The target is nucleoside diphosphate kinase from Acetivibrio thermocellus: MERTLVILKPDSVKRKLVGEIISRFEKRNFTILHLKMMNIDRELACEHYSHVKDKPFFNDMIDYITSGPVVVMVLSGYRVIEAVRSMVGATSNFDSKPGTIRGDYGYHRFENLIHASDSCESAEIEIKRFFPELDS

The starting design is a 68-residue minibinder: SAAEEERQRHLKMLVAQARRYDRLKRNGGDPVVIKRVIVRMAQILDDNPSITSEDMDAEERKVEAAEQ

Structure prediction before any mutation:
Amino acid sequence: MERTLVILKPDSVKRKLVGEIISRFEKRNFTILHLKMMNIDRELACEHYSHVKDKPFFNDMIDYITSGPVVVMVLSGYRVIEAVRSMVGATSNFDSKPGTIRGDYGYHRFENLIHASDSCESAEIEIKRFFPELDS
Amino acid sequence: SAAEEERQRHLKMLVAQARRYDRLKRNGGDPVVIKRVIVRMAQILDDNPSITSEDMDAEERKVEAAEQ
């Protein structure tokens, strides 16, 4: 069964949207395989953004993503990657339609609430990265 | 394709934010504004994980050439 990784960003946690967002995924009949709240440490953040590690903004970006807790989860379901990204909405909150997470709850263009894997390849890499305890 | 056009649009947005970051850092810009630029770049990268440093460098060169 297809799997995806979802990260509820620090702004979702701060705005107390965690329960609301999880509820949407359950009402959509996806299975939550794994769920945890965590602080992303610098090593994990550096791995996640390694494709831009040579950019001047890299260290500031690492400081940002490690600045507060996030909720990470693994969802499974029929075509869950595409379905979850459709539920999330567009990258810009103002381009996101009502009914999507970003469209309903996005306030500023700088707080888009949620990350979801964009492909099967990315999903498996991200699941391994954020849930290394599942490898045995 | 429409997916590749969207990715290219996001790449241009990302490079614009990176250039804004550079200007703000050089000019001692407002830390709040710099933080917002950082968050925006993270959002674009998170939604477009296939964008690489090399992609950004190539787009930067196009922007510099157009400014000549």

The target site combines a largely hydrophobic patch (Val52, Phe57, Met61, Tyr64) with a polar region (Lys9, Tyr49, Arg85, Thr91, Arg102, His115). The binder's second helix runs across both, with its first and third helices touching the edges. All structures and binding effects here are computed, and none is measured experimentally. Each mutant is compared with the baseline, the best design so far.

## Mutant 1: position 41

Q: What happens when binder Met41, in the second helix, changes to Ile?

A: Predicted binding is stronger, and this mutant becomes the baseline. Ile41 keeps methionine's contact with target Phe57, which binder Ile38 and Leu45 now also reach. The less flexible, branched side chain may help its neighbours settle around the aromatic ring.

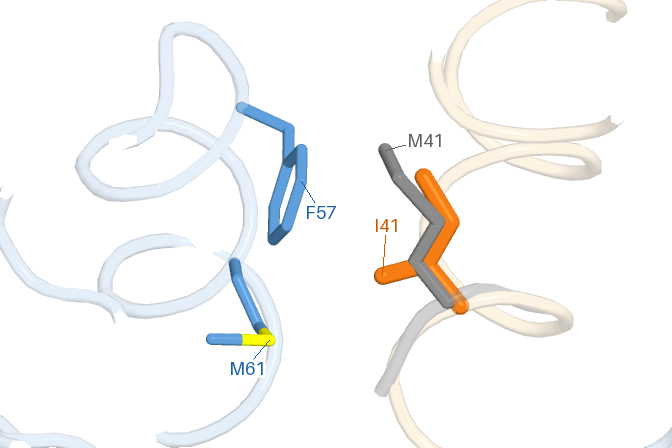
Met41 to Ile beside target Phe57 and Met61, with the old side chain gray, the new one orange and target residues blue. In every panel, a dashed line is a polar contact in that particular model; the description keeps to bonds found in a majority of the models.

## Mutant 2: position 57

Q: Does lengthening an acid in the binder's third helix, Asp57 to Glu, matter?

A: Predicted binding is essentially unchanged, so the baseline stays. Either acid forms a salt bridge with target Lys55 while lying near the like charge of target Asp54. New hydrogen bonds elsewhere bring no evident benefit.

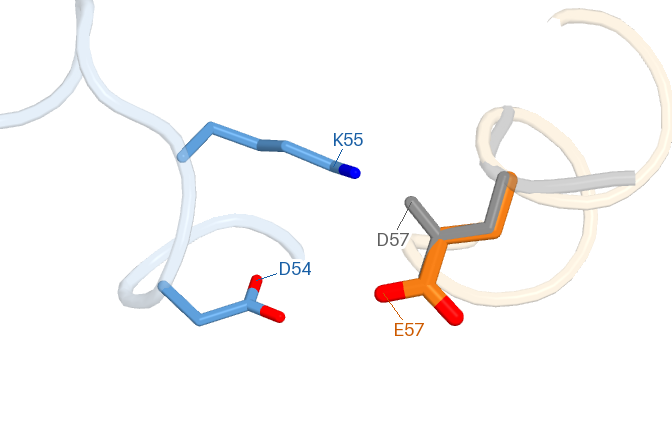
Asp57 to Glu beside target Asp54 and Lys55.

## Mutant 3: position 43

Q: How does Gln43 to Leu, in the binder's second helix, fare?

A: Predicted binding is probably weaker, and Gln43 stays. In the baseline, glutamine hydrogen-bonds to the target backbone at Thr91, Glu111 and Asn112. Leucine rests against target Phe110 and Asn112, but its side chain cannot form those bonds, which may explain the likely loss.

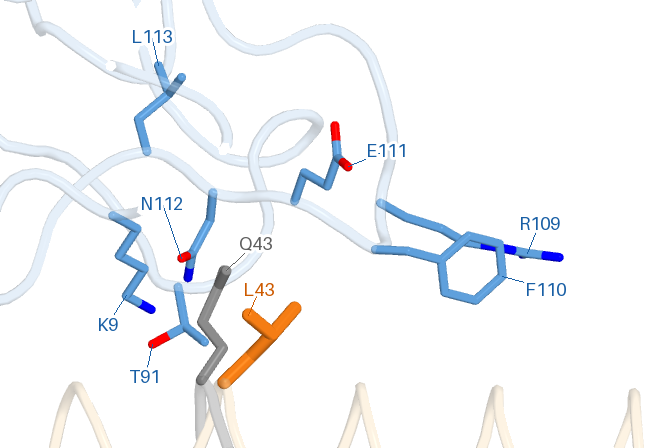
Gln43 to Leu near target Thr91, Phe110, Glu111 and Asn112.

## Mutant 4: position 53

Q: What does Ser53 to Gln do in the binder's third helix?

A: It leaves predicted binding about the same and is not kept. Serine hydrogen-bonds to target Asp54, whereas glutamine lies along the target loop from His51 to Lys55 and bonds to its backbone. Ordering a longer side chain may cost as much as the broader contact returns.

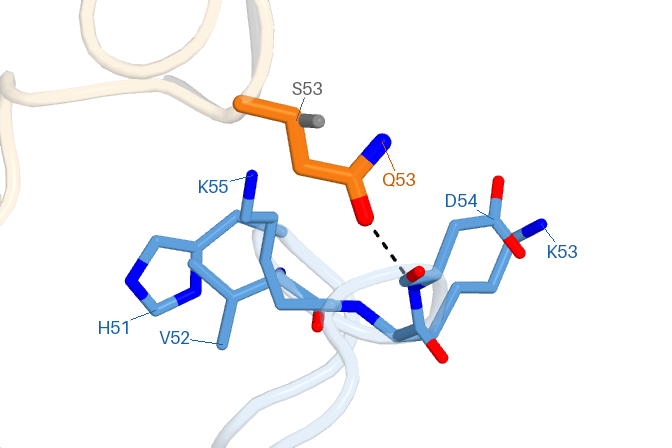
Ser53 to Gln along the target loop from His51 to Lys55.

## Mutant 5: positions 21, 53 and 56

Q: Suppose the binder combines Tyr21 to Trp in its first helix with Ser53 to Gln and Met56 to Leu in its third. What follows?

A: Predicted binding hardly moves, and the baseline stands. Trp21 keeps tyrosine's contacts with target Pro56, Phe57 and Asp60 but loses the hydrogen bond to the Pro56 backbone. Gln53 bonds to the target backbone at His51 and Asp54, while Leu56 retains target Lys55 and gives up Phe57. Gains and losses may cancel.

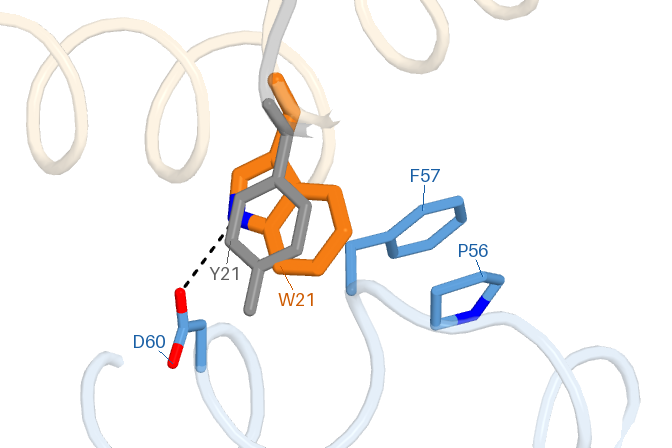
Tyr21 to Trp beside target Pro56, Phe57 and Asp60.

## Mutant 6: positions 10, 38 and 42

Q: What comes of His10 to Gln in the binder's first helix, with Ile38 to Val and Ala42 to Ile in its second?

A: Predicted binding is about level, so none is carried forward. Gln10 touches target Thr91, as histidine does. The smaller Val38 loses target Phe57 and Tyr64, while the larger Ile42 adds target Asn112 to alanine's contacts. Their separate effects cannot be read from this mutant.

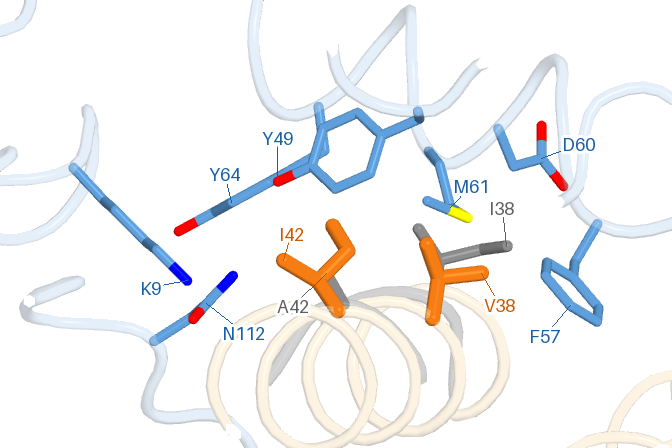
Ala42 to Ile and Ile38 to Val near target Phe57, Met61, Tyr64 and Asn112.

## Mutant 7: positions 47, 49 and 51

Q: How does the binder respond to Asp47 to Ser at the end of its second helix, plus Pro49 to Tyr and Ile51 to His in the following loop?

A: The combination is predicted to impair binding and is dropped. Ser47 keeps a hydrogen bond to target Thr91, but the salt bridge with target Arg102 becomes a hydrogen bond. Tyr49 adds bonds to target His48, and position 51 remains peripheral. The lost charge is a plausible cause, though removing proline may also loosen the loop.

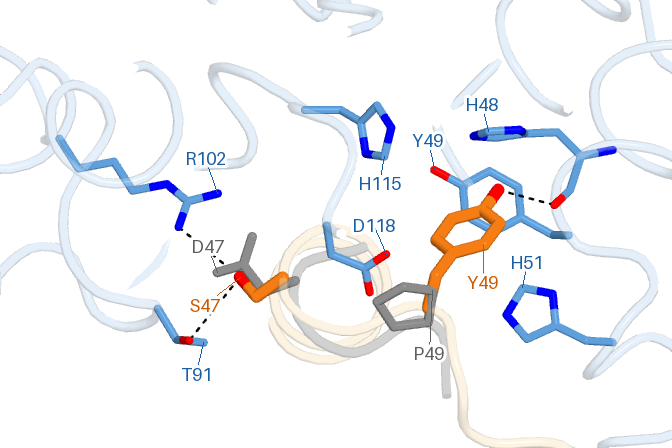
Pro49 to Tyr and Asp47 to Ser near target His48, Thr91, Arg102 and Asp118.

## Mutant 8: positions 18, 46 and 49

Q: What about Ala18 to Ile in the binder's first helix, Asp46 to Met in its second and Pro49 to His in the loop?

A: Predicted binding is far weaker, and the baseline holds. Met46 lies against target Lys9 and Tyr49 without aspartate's salt bridge to the former or hydrogen bond to the latter. Ile18 still meets target Phe57, and His49 stays by target Asp118. Losing the acid is the likeliest cause, but this mutant does not isolate it.

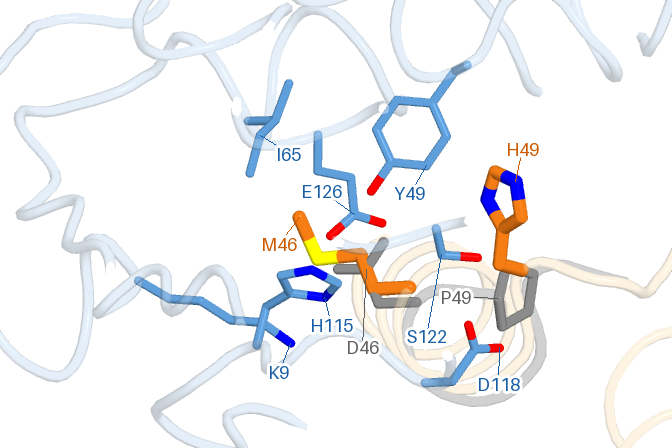
Asp46 to Met and Pro49 to His near target Lys9, Tyr49, Asp118 and Ser122.

## Mutant 9: position 57

Q: What is the effect of removing a charge from the binder's third helix with Asp57 to Gln?

A: Predicted binding is practically unchanged, and Asp57 remains. Glutamine only grazes target Asp54 and Lys55, shedding both a repulsion and a salt bridge. Binder Glu60 now pairs with target Lys55 and may compensate.

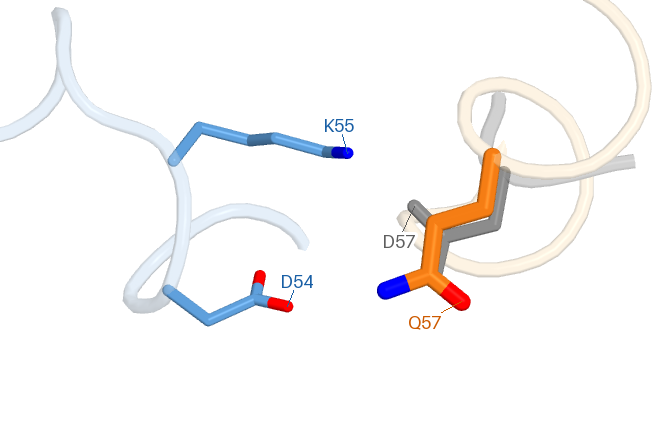
Asp57 to Gln beside target Asp54 and Lys55.

## Mutant 10: position 42

Q: How does Ala42 to Ile, in the binder's second helix, perform alone?

A: It is predicted to improve binding slightly and joins the baseline. Ile42 keeps alanine's contacts with target Met61 and Tyr64 and extends to Ile65, apparently filling spare hydrophobic space. Binder Leu45 loses touch with target Met61, which may limit the gain.

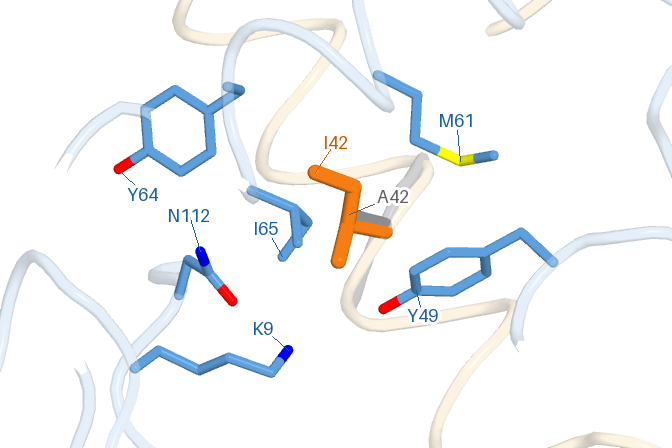
Ala42 to Ile near target Met61, Tyr64 and Ile65.

## Mutant 11: positions 38, 39 and 52

Q: What results from Ile38 to Val and Val39 to Ile in the binder's second helix, with Thr52 to Val in the loop?

A: Predicted binding is reduced, so the mutant is set aside. Val38 trades target Phe57 for Met61, Ile39 trades target Glu111 and Asn112 for Phe110, and Val52 gains target His51. Binder Arg40 also comes near the like charge of target Arg109. Extra bulk at position 39 may disturb the fit, though no single substitution can be blamed.

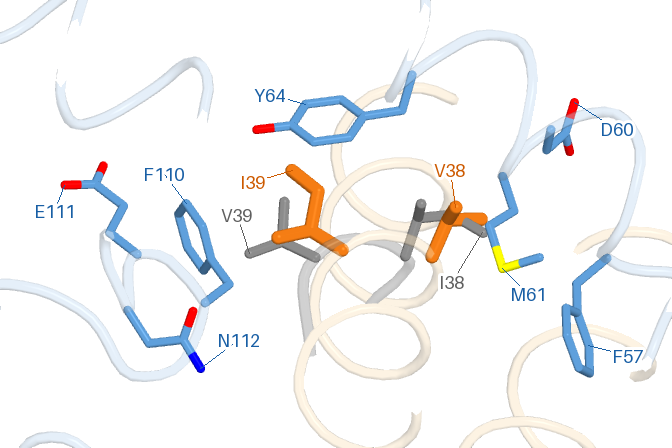
Val39 to Ile and Ile38 to Val near target Phe57, Met61, Tyr64 and Phe110.

## Mutant 12: position 46

Q: What does Asp46 to Ile do in the binder's second helix?

A: Predicted binding is sharply reduced, and Asp46 stays. Isoleucine touches target Lys9 and His115 but forfeits the Lys9 salt bridge and the hydrogen bond to target Tyr49. As with methionine here, a nonpolar side chain probably leaves these polar groups without a partner.

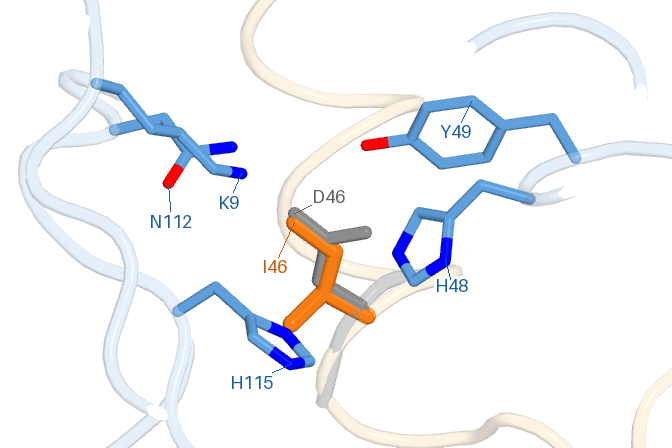
Asp46 to Ile near target Lys9, Tyr49 and His115.

## Mutant 13: positions 38, 39 and 56

Q: How do Ile38 to Val and Val39 to Gly in the binder's second helix fare alongside Met56 to Ile in its third?

A: Predicted binding is slightly stronger, and all three enter the baseline. Val38 leaves target Phe57 and gains Met61 and Tyr64, Gly39 makes little contact, and Ile56 keeps target Lys55 but loses Phe57. Meanwhile, binder Ile42 reaches target Asn112, and binder Leu45 regains target Met61. Glycine usually destabilizes a helix, but here it may let the neighbours sit closer.

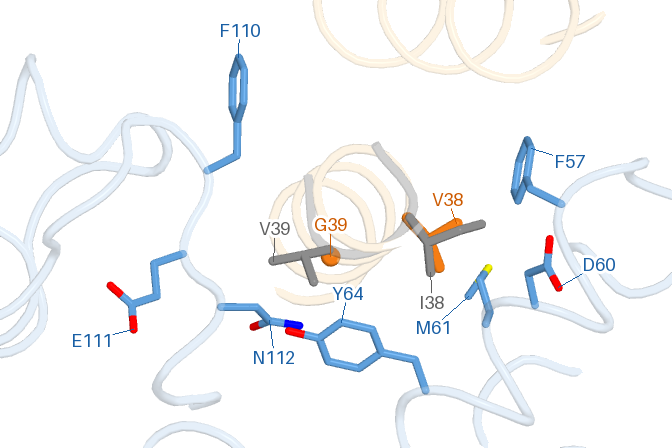
Ile38 to Val and Val39 to Gly near target Asp60, Met61, Tyr64 and Asn112.

## Mutant 14: position 47

Q: What follows from Asp47 to Tyr at the end of the binder's second helix?

A: This substitution is predicted to impair binding greatly and is discarded. Tyrosine touches and hydrogen-bonds to target Arg85, but the salt bridge with target Arg102 and the bond to Thr91 disappear. Together with the serine-containing mutant, this suggests that the spot suits a compact acid.

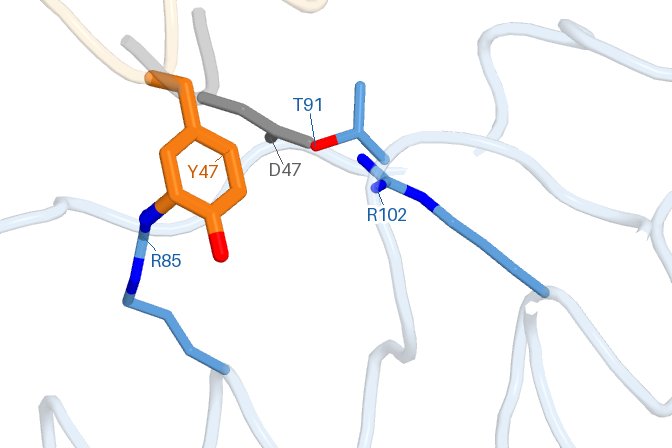
Asp47 to Tyr near target Arg85, Thr91 and Arg102.

## Mutant 15: position 13

Q: How does adding a charge to the binder's first helix, Met13 to Arg, turn out?

A: Predicted binding is much the same, and Met13 is retained. Methionine only brushes target Ser92, whereas arginine forms a salt bridge with target Asp95. However, binder Arg9 loses its own bridge to that acid, so one arginine seems merely to replace another.

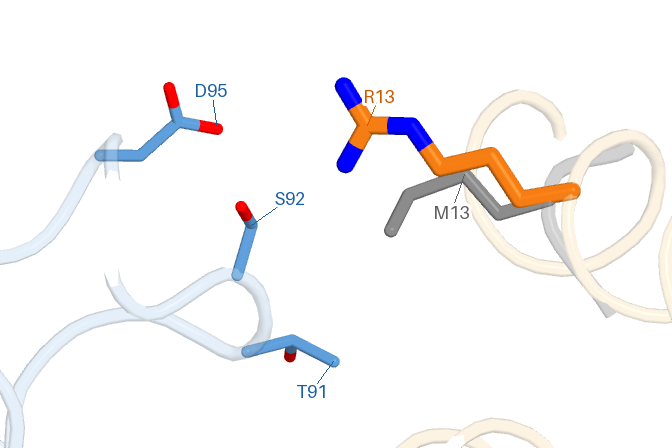
Met13 to Arg near target Thr91, Ser92 and Asp95.

## Mutant 16: position 53

Q: What happens when Ser53 to Ala removes a hydroxyl from the binder's third helix?

A: Predicted binding is effectively unchanged, and the baseline stays. Alanine gives up serine's hydrogen bonds to target Asp54 and Lys55. Since glutamine is also tolerated, bonds at this edge probably contribute little, perhaps because water competes for them.

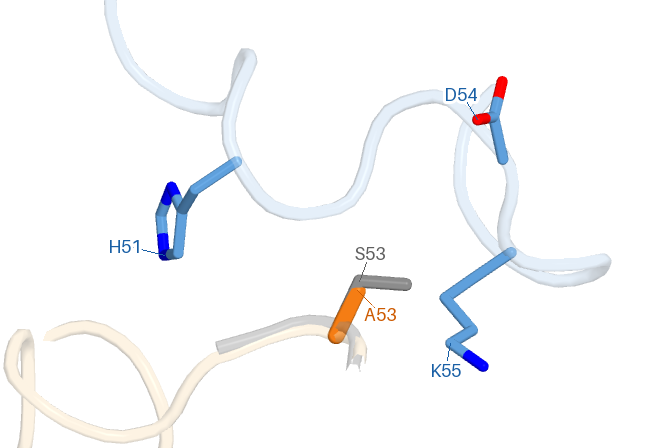
Ser53 to Ala near target His51, Asp54 and Lys55.

## Mutant 17: positions 38, 39 and 43

Q: What do Val38 to Lys, Gly39 to His and Gln43 to Tyr do together in the binder's second helix?

A: Predicted binding is much weaker, and none is kept. Lys38 gains a salt bridge with target Asp60 but leaves Met61 and Tyr64. His39 meets target Phe110, and Tyr43 bonds to target Asn93 in place of the Thr91 backbone. The whole binder shifts, parting its Ala18 from target Phe57, which suggests that the larger side chains cannot all fit the earlier arrangement.

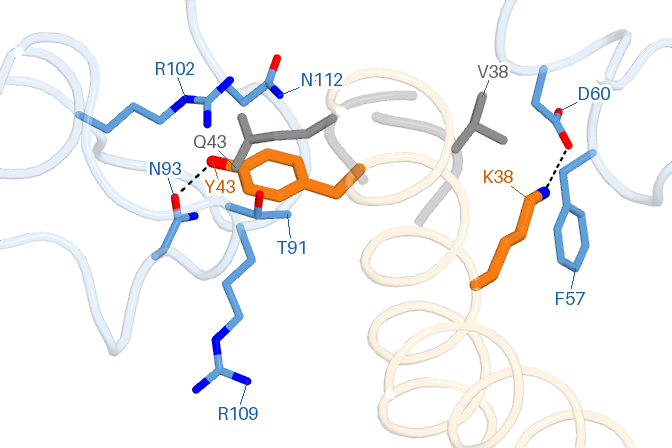
Gln43 to Tyr and Val38 to Lys near target Phe57, Asp60, Thr91 and Asn93.

## What the predictions favor

The best design overall is mutant 13: SAAEEERQRHLKMLVAQARRYDRLKRNGGDPVVIKRVVGRIIQILDDNPSITSEDIDAEERKVEAAEQ

It carries Ile38 to Val, Val39 to Gly, Met41 to Ile, Ala42 to Ile and Met56 to Ile. Its predicted binding is far stronger than that of the starting design, and its interface is modelled with confidence.

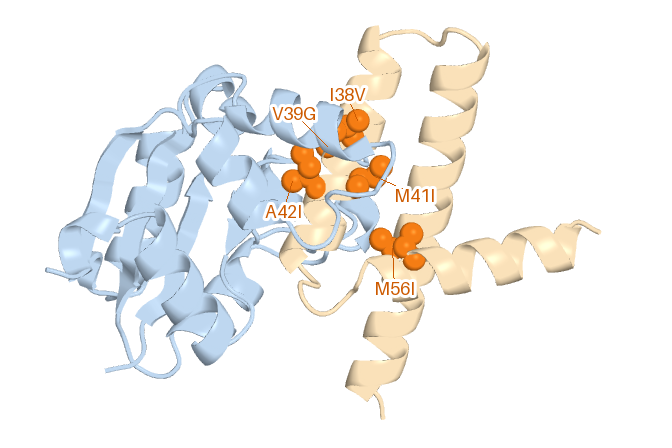
The final complex, with the target pale blue, the binder pale orange and side chains that differ from the start as orange spheres.

The predictions favor a second helix anchored by compact acids: binder Asp46 facing target Lys9 and Tyr49, and binder Asp47 facing target Thr91 and Arg102. They also favor branched hydrophobic side chains over target Phe57, Met61 and Tyr64. Isoleucine at binder position 41 helps on its own, as it does slightly at 42, with Val38 and Leu45 completing that surface. Glutamine is probably preferable at binder position 43, and a small residue appears to suit 39, although that evidence comes only from combined substitutions.

Binder positions 13, 53 and 57 tolerate the substitutions tried, with no predicted reward for extra polar contacts. The changes to avoid are replacing either anchoring acid with an uncharged residue and crowding positions 38, 39 and 43 with large side chains together.